Reading mutations in a minibinder against D-lyxose ketol-isomerase

A lysine in a loop, met by acidic side chains from the starting minibinder, is the landmark of this site on D-lyxose ketol-isomerase from a marine sediment metagenome. The structures here are models, so every effect on binding drawn from them is a prediction.

Target: MERKQLSKTKKEVIKIYKNSKMVFIEKEFETMELTDFGLGNLYNIGLGIIIYVNTERVCAKELALAPYQICPQRHLHPDIKGYAGKEETFRCRWGEVYLYISGPETKNIKAKISKRYKDRFTVFHEIILKPGEQYTLETNTWYWFQGGEQGAVLSEFSTYSYDEGDIFYDKKIKRIAVDN

Starting binder: GQLADAREVLAKIKSGKASAKESAQSVMQEMYFIYMDGEISEEEGGSFARRIMAVAKDKSLSDEEKKKALYAIMQDIVAAMLRNRATGAPRPRR

Backbone model:
């Protein structure tokens, strides 16, 4: 990604965080992660990530989504006998989040997906999260989400979060940072 | 199928192009799909998941040491899958 484009995108993501009226320190903005999931289309598929804590038992993050920006479909970390998967709760702090999970398909969803990506999503049970609303994912479920018209800030609360355990529906997706 | 995908993961690790982090992610992902297809048992899947994460978290291992261990784990997963195919168990998960 071009350095000028990355700097501009970072400023836009920082503005989204600031719209939430949550308190952040400058170091958090300096060290925040921007990811395009290896697709090279950060404005459409990607998000900003600030990590408050990630220990063996607890992880807390703040996610920022520009308007209509998509976090691509992934599986909540596997819950297999003798290996506990990730438990994860999302809480909308600002804007609006369109969350999609396994289950009955919702008619006339609010999400906007470019035709070139439509086959990379297979779940369409819609849960709309407005500020203060939250949802806890069940284990062994597929999910994806999109920021609404003004974007969104979304808290993620989970058990230990480890990028190596991310399972994407599209096997060509990589969990990598584009910044730095 | 999953056998071909598993062999691709092995080849990528051996090529040296992927980092240890990318390699761990690929091995975990392929193990999960093999498990969801019912080609390894719950006990095998849990054991493999723990082994993969133990390597990934081990700060005493270099990137190359991690990749070598992950390669071996993926080989063990393939061996388990092939053994289970030969015996007709286990059954697919959802």
């Amino acid at each position: 990604m071009e350095r000028k484009q990355l700097s501009k995108t970072k400023k836009e993501v920082i503005k989204i965080y600031k719209n939430s009226k949550m308190v952040f320190i400058e170091k958090e903005f300096e060290t925040m992660e921007l990811t395009d999931f290896g697709l090279g289309n950060l404005y459409n598929i990607g998000l900003g990530i600030i990590i408050y804590v990630n220990t063996e038992r607890v992880c807390a993050k703040e996610l920022a989504l520009a308007p209509y920006q998509i976090c691509p479909q992934r599986h909540l970390h596997p819950d297999i006998k003798g290996y506990a998967g990730k438990e994860e709760t999302f809480r909308c702090r600002w804007g609006e989040v369109y969350l999609y999970i396994s289950g009955p398909e919702t008619k006339n969803i609010k999400a906007k997906i470019s035709k070139r990506y439509k086959d990379r999503f297979t779940v369409f049970h819609e849960i709309i999260l407005k500020p203060g609303e939250q949802y806890t994912l069940e284990t062994n479920t597929w999910y994806w989400f999109q920021g609404g018209e003004q974007g969104a800030v979304l808290s993620e609360f989970s058990t230990y979060s480890y990028d190596e355990g991310d399972i994407f529906y599209d096997k060509k997706i990589k969990r990598i940072a584009v910044d730095n | 199928g999953q056998l071909a995908d598993a062999r691709e993961v092995l080849a990528k690790i051996k090529s040296g192009k992927a980092s240890a982090k990318e390699s761990a992610q690929s091995v975990m992902q392929e193990m999960y799909f093999i498990y969801m297809d019912g080609e390894i048992s719950e006990e095998e899947g849990g054991s493999f998941a723990r082994r993969i994460m133990a390597v990934a978290k081990d700060k005493s291992l270099s990137d190359e040491e991690k990749k070598k261990a992950l390669y071996a784990i993926m080989q063990d997963i393939v061996a388990a899958m092939l053994r289970n195919r030969a015996t007709g168990a286990p059954r697919p998960r959802r």

Binder helices 1 and 2 meet that lysine, target K171. Helix 2 also runs along the target's short helix, D163 to G165, and the loop after it, while helix 3 faces target G82, Y83, Y160 and Y162. Each round mutates the parent, meaning the best binder so far.

Round 1. What does M28H do in the middle of helix 2? Prediction: It greatly stabilizes the complex and becomes the parent. Methionine only grazes target Y83, E164 and G165, whereas histidine settles against Y83 and G165. A compact, polar ring probably suits this mix of aromatic side chain and backbone. Binder Q25 and K57 also gain hydrogen bonds, to the target's I173 backbone and Y160 respectively.

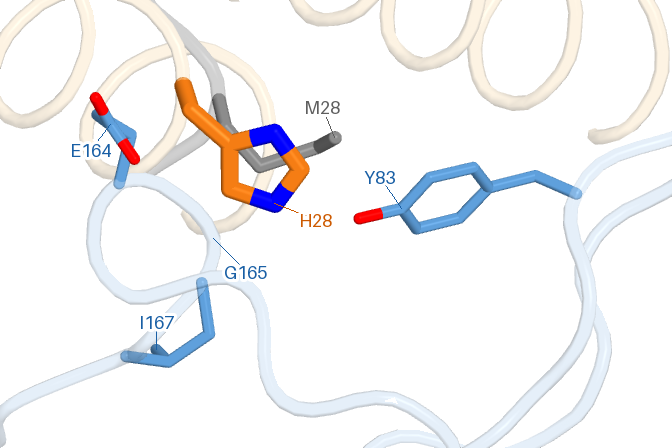
M28H near target Y83, E164, G165 and I167, with the old side chain gray, the new one orange and target residues blue. These views use one predicted model apiece and draw its polar contacts as dashes; the description keeps to bonds found in a majority of the models.

Round 2. How does Q29N+E42D, shortening a side chain in each of helices 2 and 3, fare? Prediction: The pair stabilizes the complex, and both mutations join H28 in the parent. N29 keeps the hydrogen bond to the target's F168 backbone and rests against I167 instead of F168. D42 largely gives up glutamate's contact with target K81. Asparagine's closer fit may explain the gain, but neither mutation is tested alone.

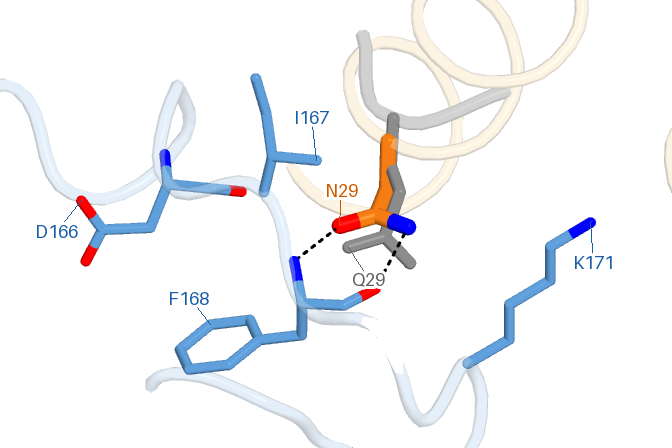
Q29N beside target D166, I167, F168 and K171.

Round 3. What follows from Q25I in helix 2? Prediction: The complex is strongly destabilized. Isoleucine still touches target E164 and adds R175, but it cannot make glutamine's hydrogen bond to the I173 backbone. That polar link seems to be worth more than added nonpolar contact between charged residues.

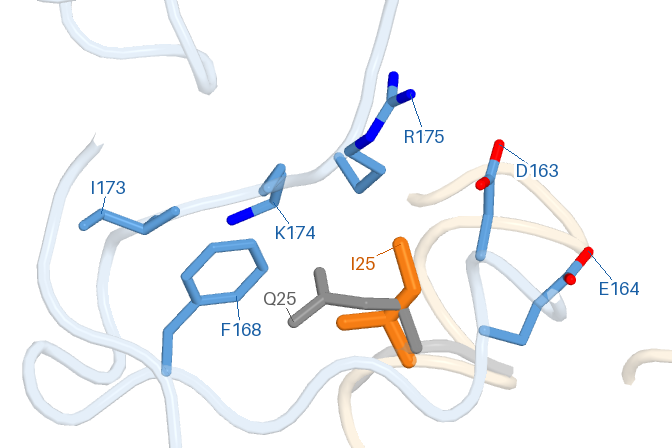
Q25I among target E164, I173, K174 and R175.

Round 4. How does E22D, early in helix 2, compare with the parent? Prediction: It destabilizes the complex. Glutamate lies against target I176, while the shorter aspartate turns to K174 and forms a salt bridge. An exposed ion pair competes with water, so it may not repay the lost packing.

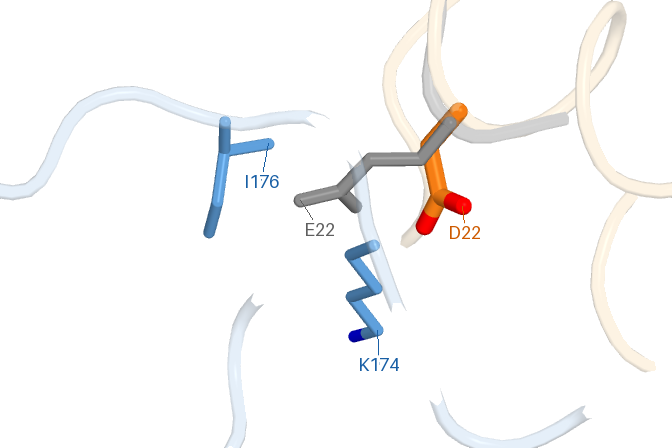
E22D with target K174 and I176.

Round 5. What is the effect of Q2R+H28M, in helices 1 and 2? Prediction: Destabilization is large. R2 replaces a hydrogen bond to target K171 with a nearby positive charge. M28 touches target I167 but loses histidine's contacts with Y83 and G165, including the hydrogen bond it makes to the G165 backbone in this parent. Round 1 implicates the methionine; repulsion from R2 may add to the cost.

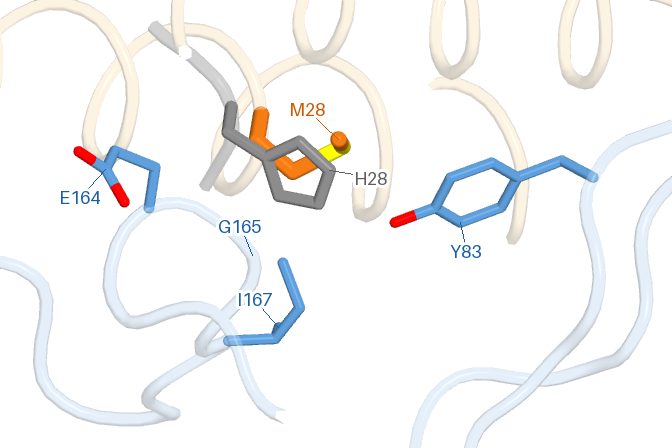
H28M near target Y83, E164, G165 and I167.

Round 6. What does R94K do at the binder's C-terminus? Prediction: Stability is essentially unchanged, and the parent keeps R94. Both side chains are positive and only brush target N140, so this loop position appears to contribute little.

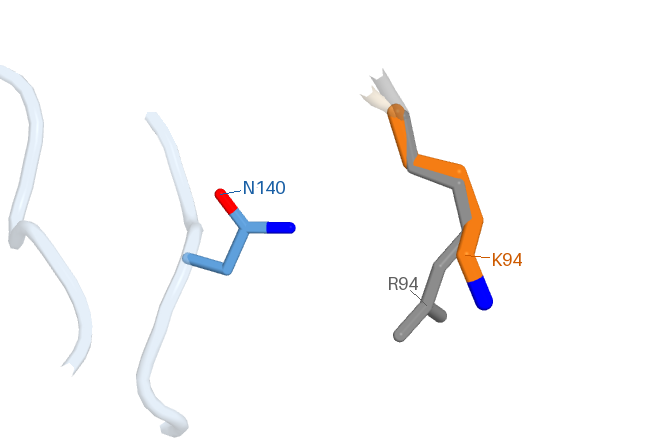
R94K beside target N140.

Round 7. How does the complex respond to E30M in helix 2? Prediction: It is destabilized. Glutamate forms a salt bridge with target K171, whereas methionine finds no lasting partner. The lost charge pairing is the likely cause, although binder F33 also shifts from target Y169 to I167.

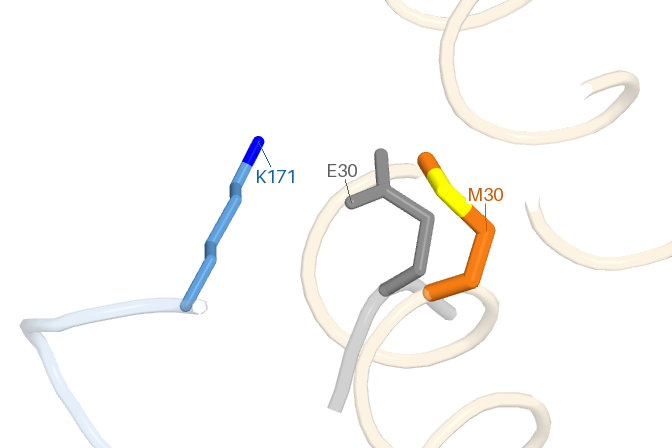
E30M beside target K171.

Round 8. What comes of G46D in helix 3? Prediction: A large loss of stability results. Glycine lightly touches target I80, K81 and Y83; aspartate just skims K81 and makes no salt bridge. Binder R50 loses its hydrogen bond to the K81 backbone, and Q25 its bond to target I173. The added side chain may disturb the loop's approach, though these light contacts do not fully explain so large an effect.

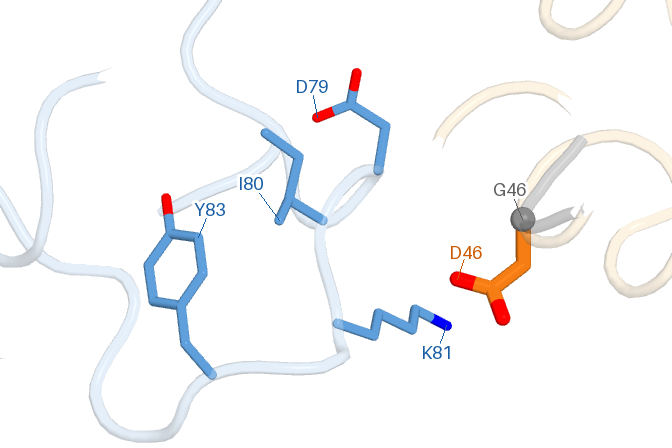
G46D near target D79, I80, K81 and Y83.

Round 9. What happens with A24I in helix 2? Prediction: The mutation destabilizes the complex. Both residues contact target E164, but with isoleucine, binder K21 loses its salt bridge to target D163 and binder Q25 leaves E164. The branched side chain probably crowds the target's short helix and displaces these neighbours.

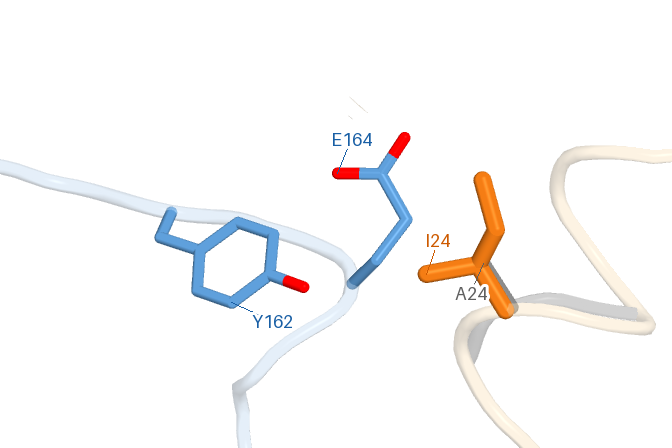
A24I next to target Y162 and E164.

Round 10. Where does F33H+R50A, in helices 2 and 3, leave the complex? Prediction: It is less stable than with the parent. H33 gains a hydrogen bond to the target's F168 backbone and stays against K171, but loses phenylalanine's contacts with W142 and Y169. A50 cannot make arginine's hydrogen bonds to the target's K81 and G82 backbone. Either loss could be responsible.

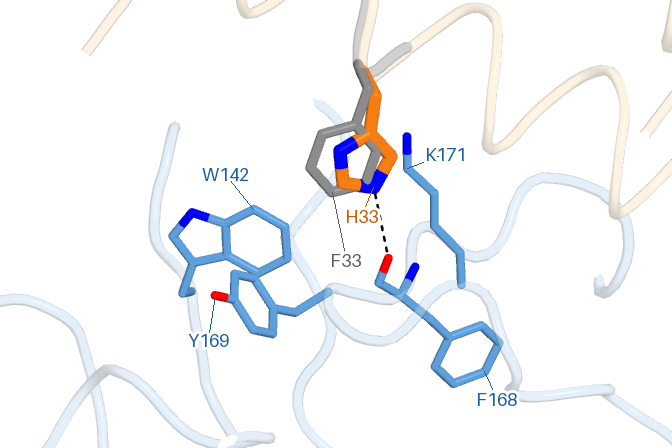
F33H among target W142, F168, Y169 and K171.

Round 11. What does E43D do in helix 3? Prediction: It leaves stability about level, so E43 stays. Glutamate hardly reaches target K81, while aspartate lies against it and forms a salt bridge. As in round 4, a new ion pair brings no net benefit, perhaps because water already satisfies both charges.

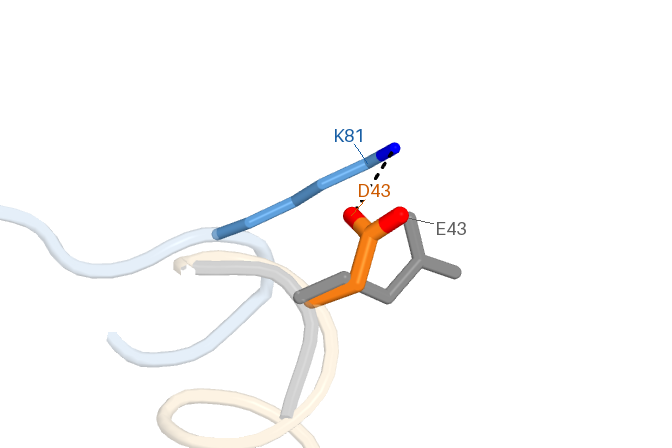
E43D beside target K81.

Round 12. How does R50S in helix 3 turn out? Prediction: Serine destabilizes the complex. It keeps a hydrogen bond to the target's G82 backbone but loses the one to K81, along with arginine's packing against G82 and Y83. Arginine's length and multiple donors appear to matter, which also fits the alanine in round 10.

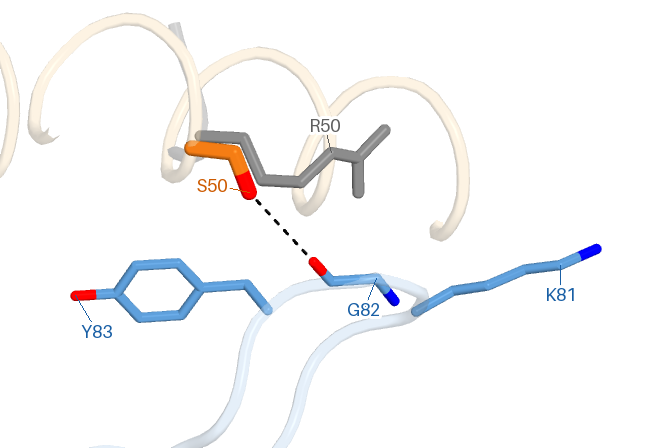
R50S along target K81, G82 and Y83.

Round 13. What results from N29Q+F33M, both in helix 2? Prediction: Together they destabilize the complex. Q29 retains the hydrogen bond to the target's F168 backbone but leaves I167. M33 makes only glancing contacts where phenylalanine sits against target W142, Y169 and K171. A flexible chain may fill this aromatic patch less well than a flat ring, but the two effects cannot be separated.

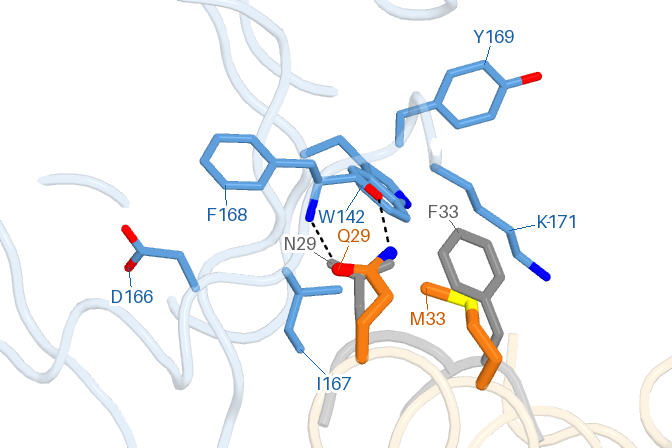
N29Q+F33M near target W142, I167, F168, Y169 and K171.

Round 14. How does D5E+H28M, in helices 1 and 2, perform? Prediction: Stability falls sharply. E5 preserves the salt bridge to target K171. This time M28 does lie against target Y83 and G165, but its side chain cannot hydrogen-bond to the G165 backbone. Binder Q25 also loses its bond to target I173, as in round 5. Packing alone seems unable to replace histidine, though E5 may share the cost.

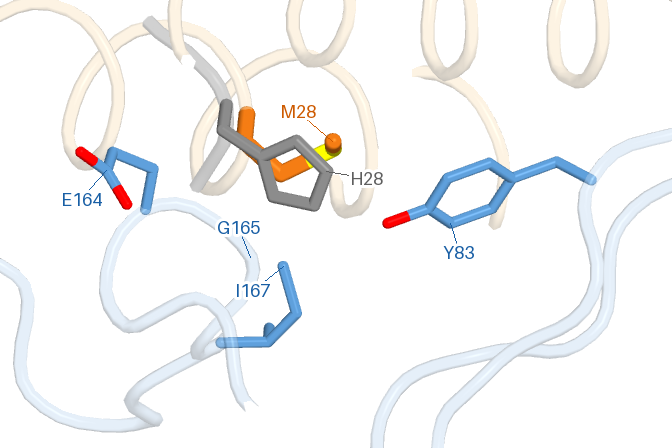
H28M with target Y83, E164, G165 and I167.

Round 15. What is the outcome of K57F in helix 3? Prediction: It severely destabilizes the complex. Lysine lies along target Y160 and hydrogen-bonds to it, whereas phenylalanine abandons Y160 for Y162. The new aromatic contact apparently cannot substitute for a long side chain with a polar tip.

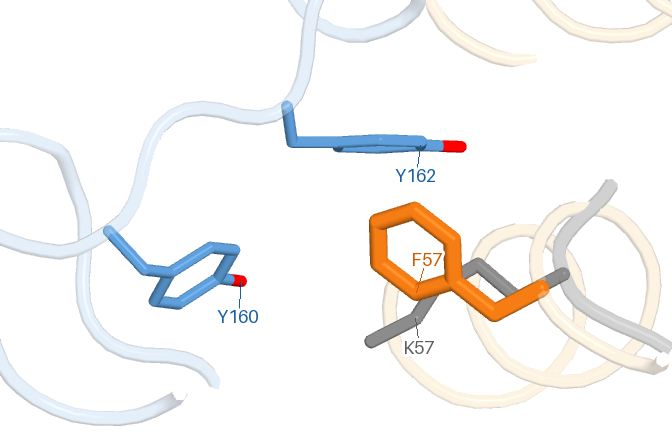
K57F beside target Y160 and Y162.

Round 16. What does D5E do by itself in helix 1? Prediction: The complex is destabilized, though less than with H28M added in round 14. The salt bridge to target K171 survives, but binder Q2 loses its hydrogen bond to that lysine. The extra methylene may upset the arrangement around K171 even though the charge is conserved.

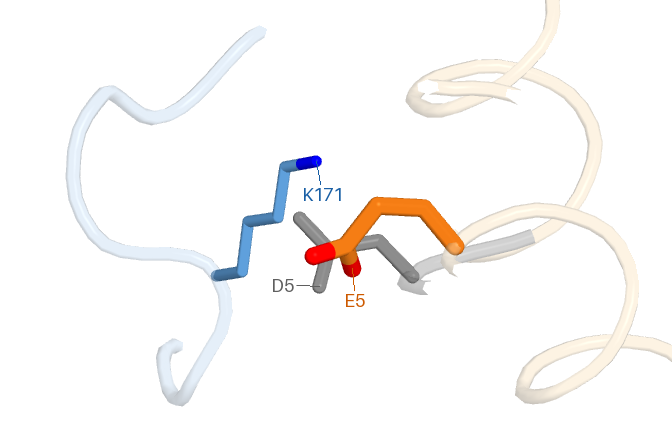
D5E beside target K171.

Round 17. What follows from A49L in helix 3? Prediction: Leucine destabilizes the complex by a wide margin. It extends alanine's contact with target Y83 to H77 and I80. Meanwhile binder Y32 loses those same two partners, and binder H28 loses Y83. Leucine seems to take space that the helix 2 rings use better.

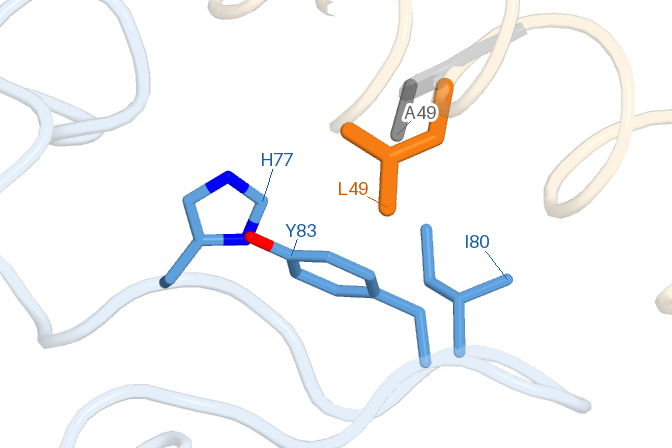
A49L among target H77, I80 and Y83.

The best design overall is the parent from round 2, carrying M28H+Q29N+E42D. Its modelled interface is confident, and it is predicted to form a much more stable complex than the starting binder.

Final binder: GQLADAREVLAKIKSGKASAKESAQSVHNEMYFIYMDGEISDEEGGSFARRIMAVAKDKSLSDEEKKKALYAIMQDIVAAMLRNRATGAPRPRR

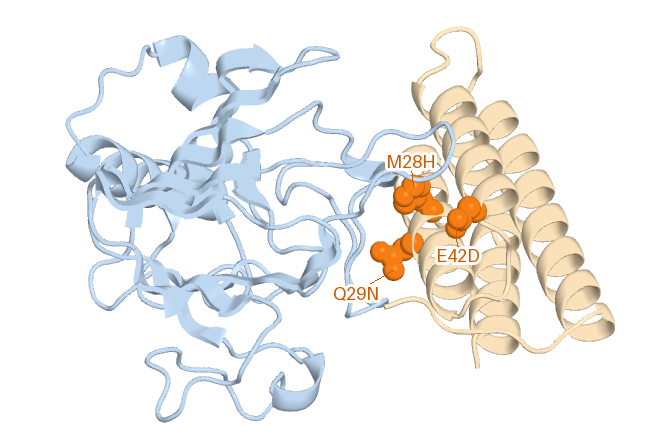
The final complex, with the target pale blue, the binder pale orange and side chains that differ from the start as orange spheres.

The predictions favor polar side chains that reach the target's backbone: binder H28 at G165, Q25 at I173 and R50 at K81 and G82. Binder N29 bonds to the F168 backbone, though its advantage over glutamine is never isolated. Target K171 suits binder Q2, D5 and E30, a neutral amide and acids of the right length, while target Y160 suits the long, polar-tipped K57. Binder E22 does better reaching target I176 than aspartate does pairing with K174.

Rings carry much of the modelled packing. Binder H28 meets target Y83, F33 meets W142 and Y169, and Y32 meets H75, H77, I80 and I167. Support for F33 comes only from paired mutations, and Y32 is never varied.

The predictions also favor keeping binder A24, G46 and A49 small. They weigh against hydrophobic replacements at binder positions 25, 28, 30 and 57, and possibly against a positive charge beside target K171. New salt bridges to target K81 or K174 bring no predicted gain, and neither does added bulk that displaces a neighbour's contacts.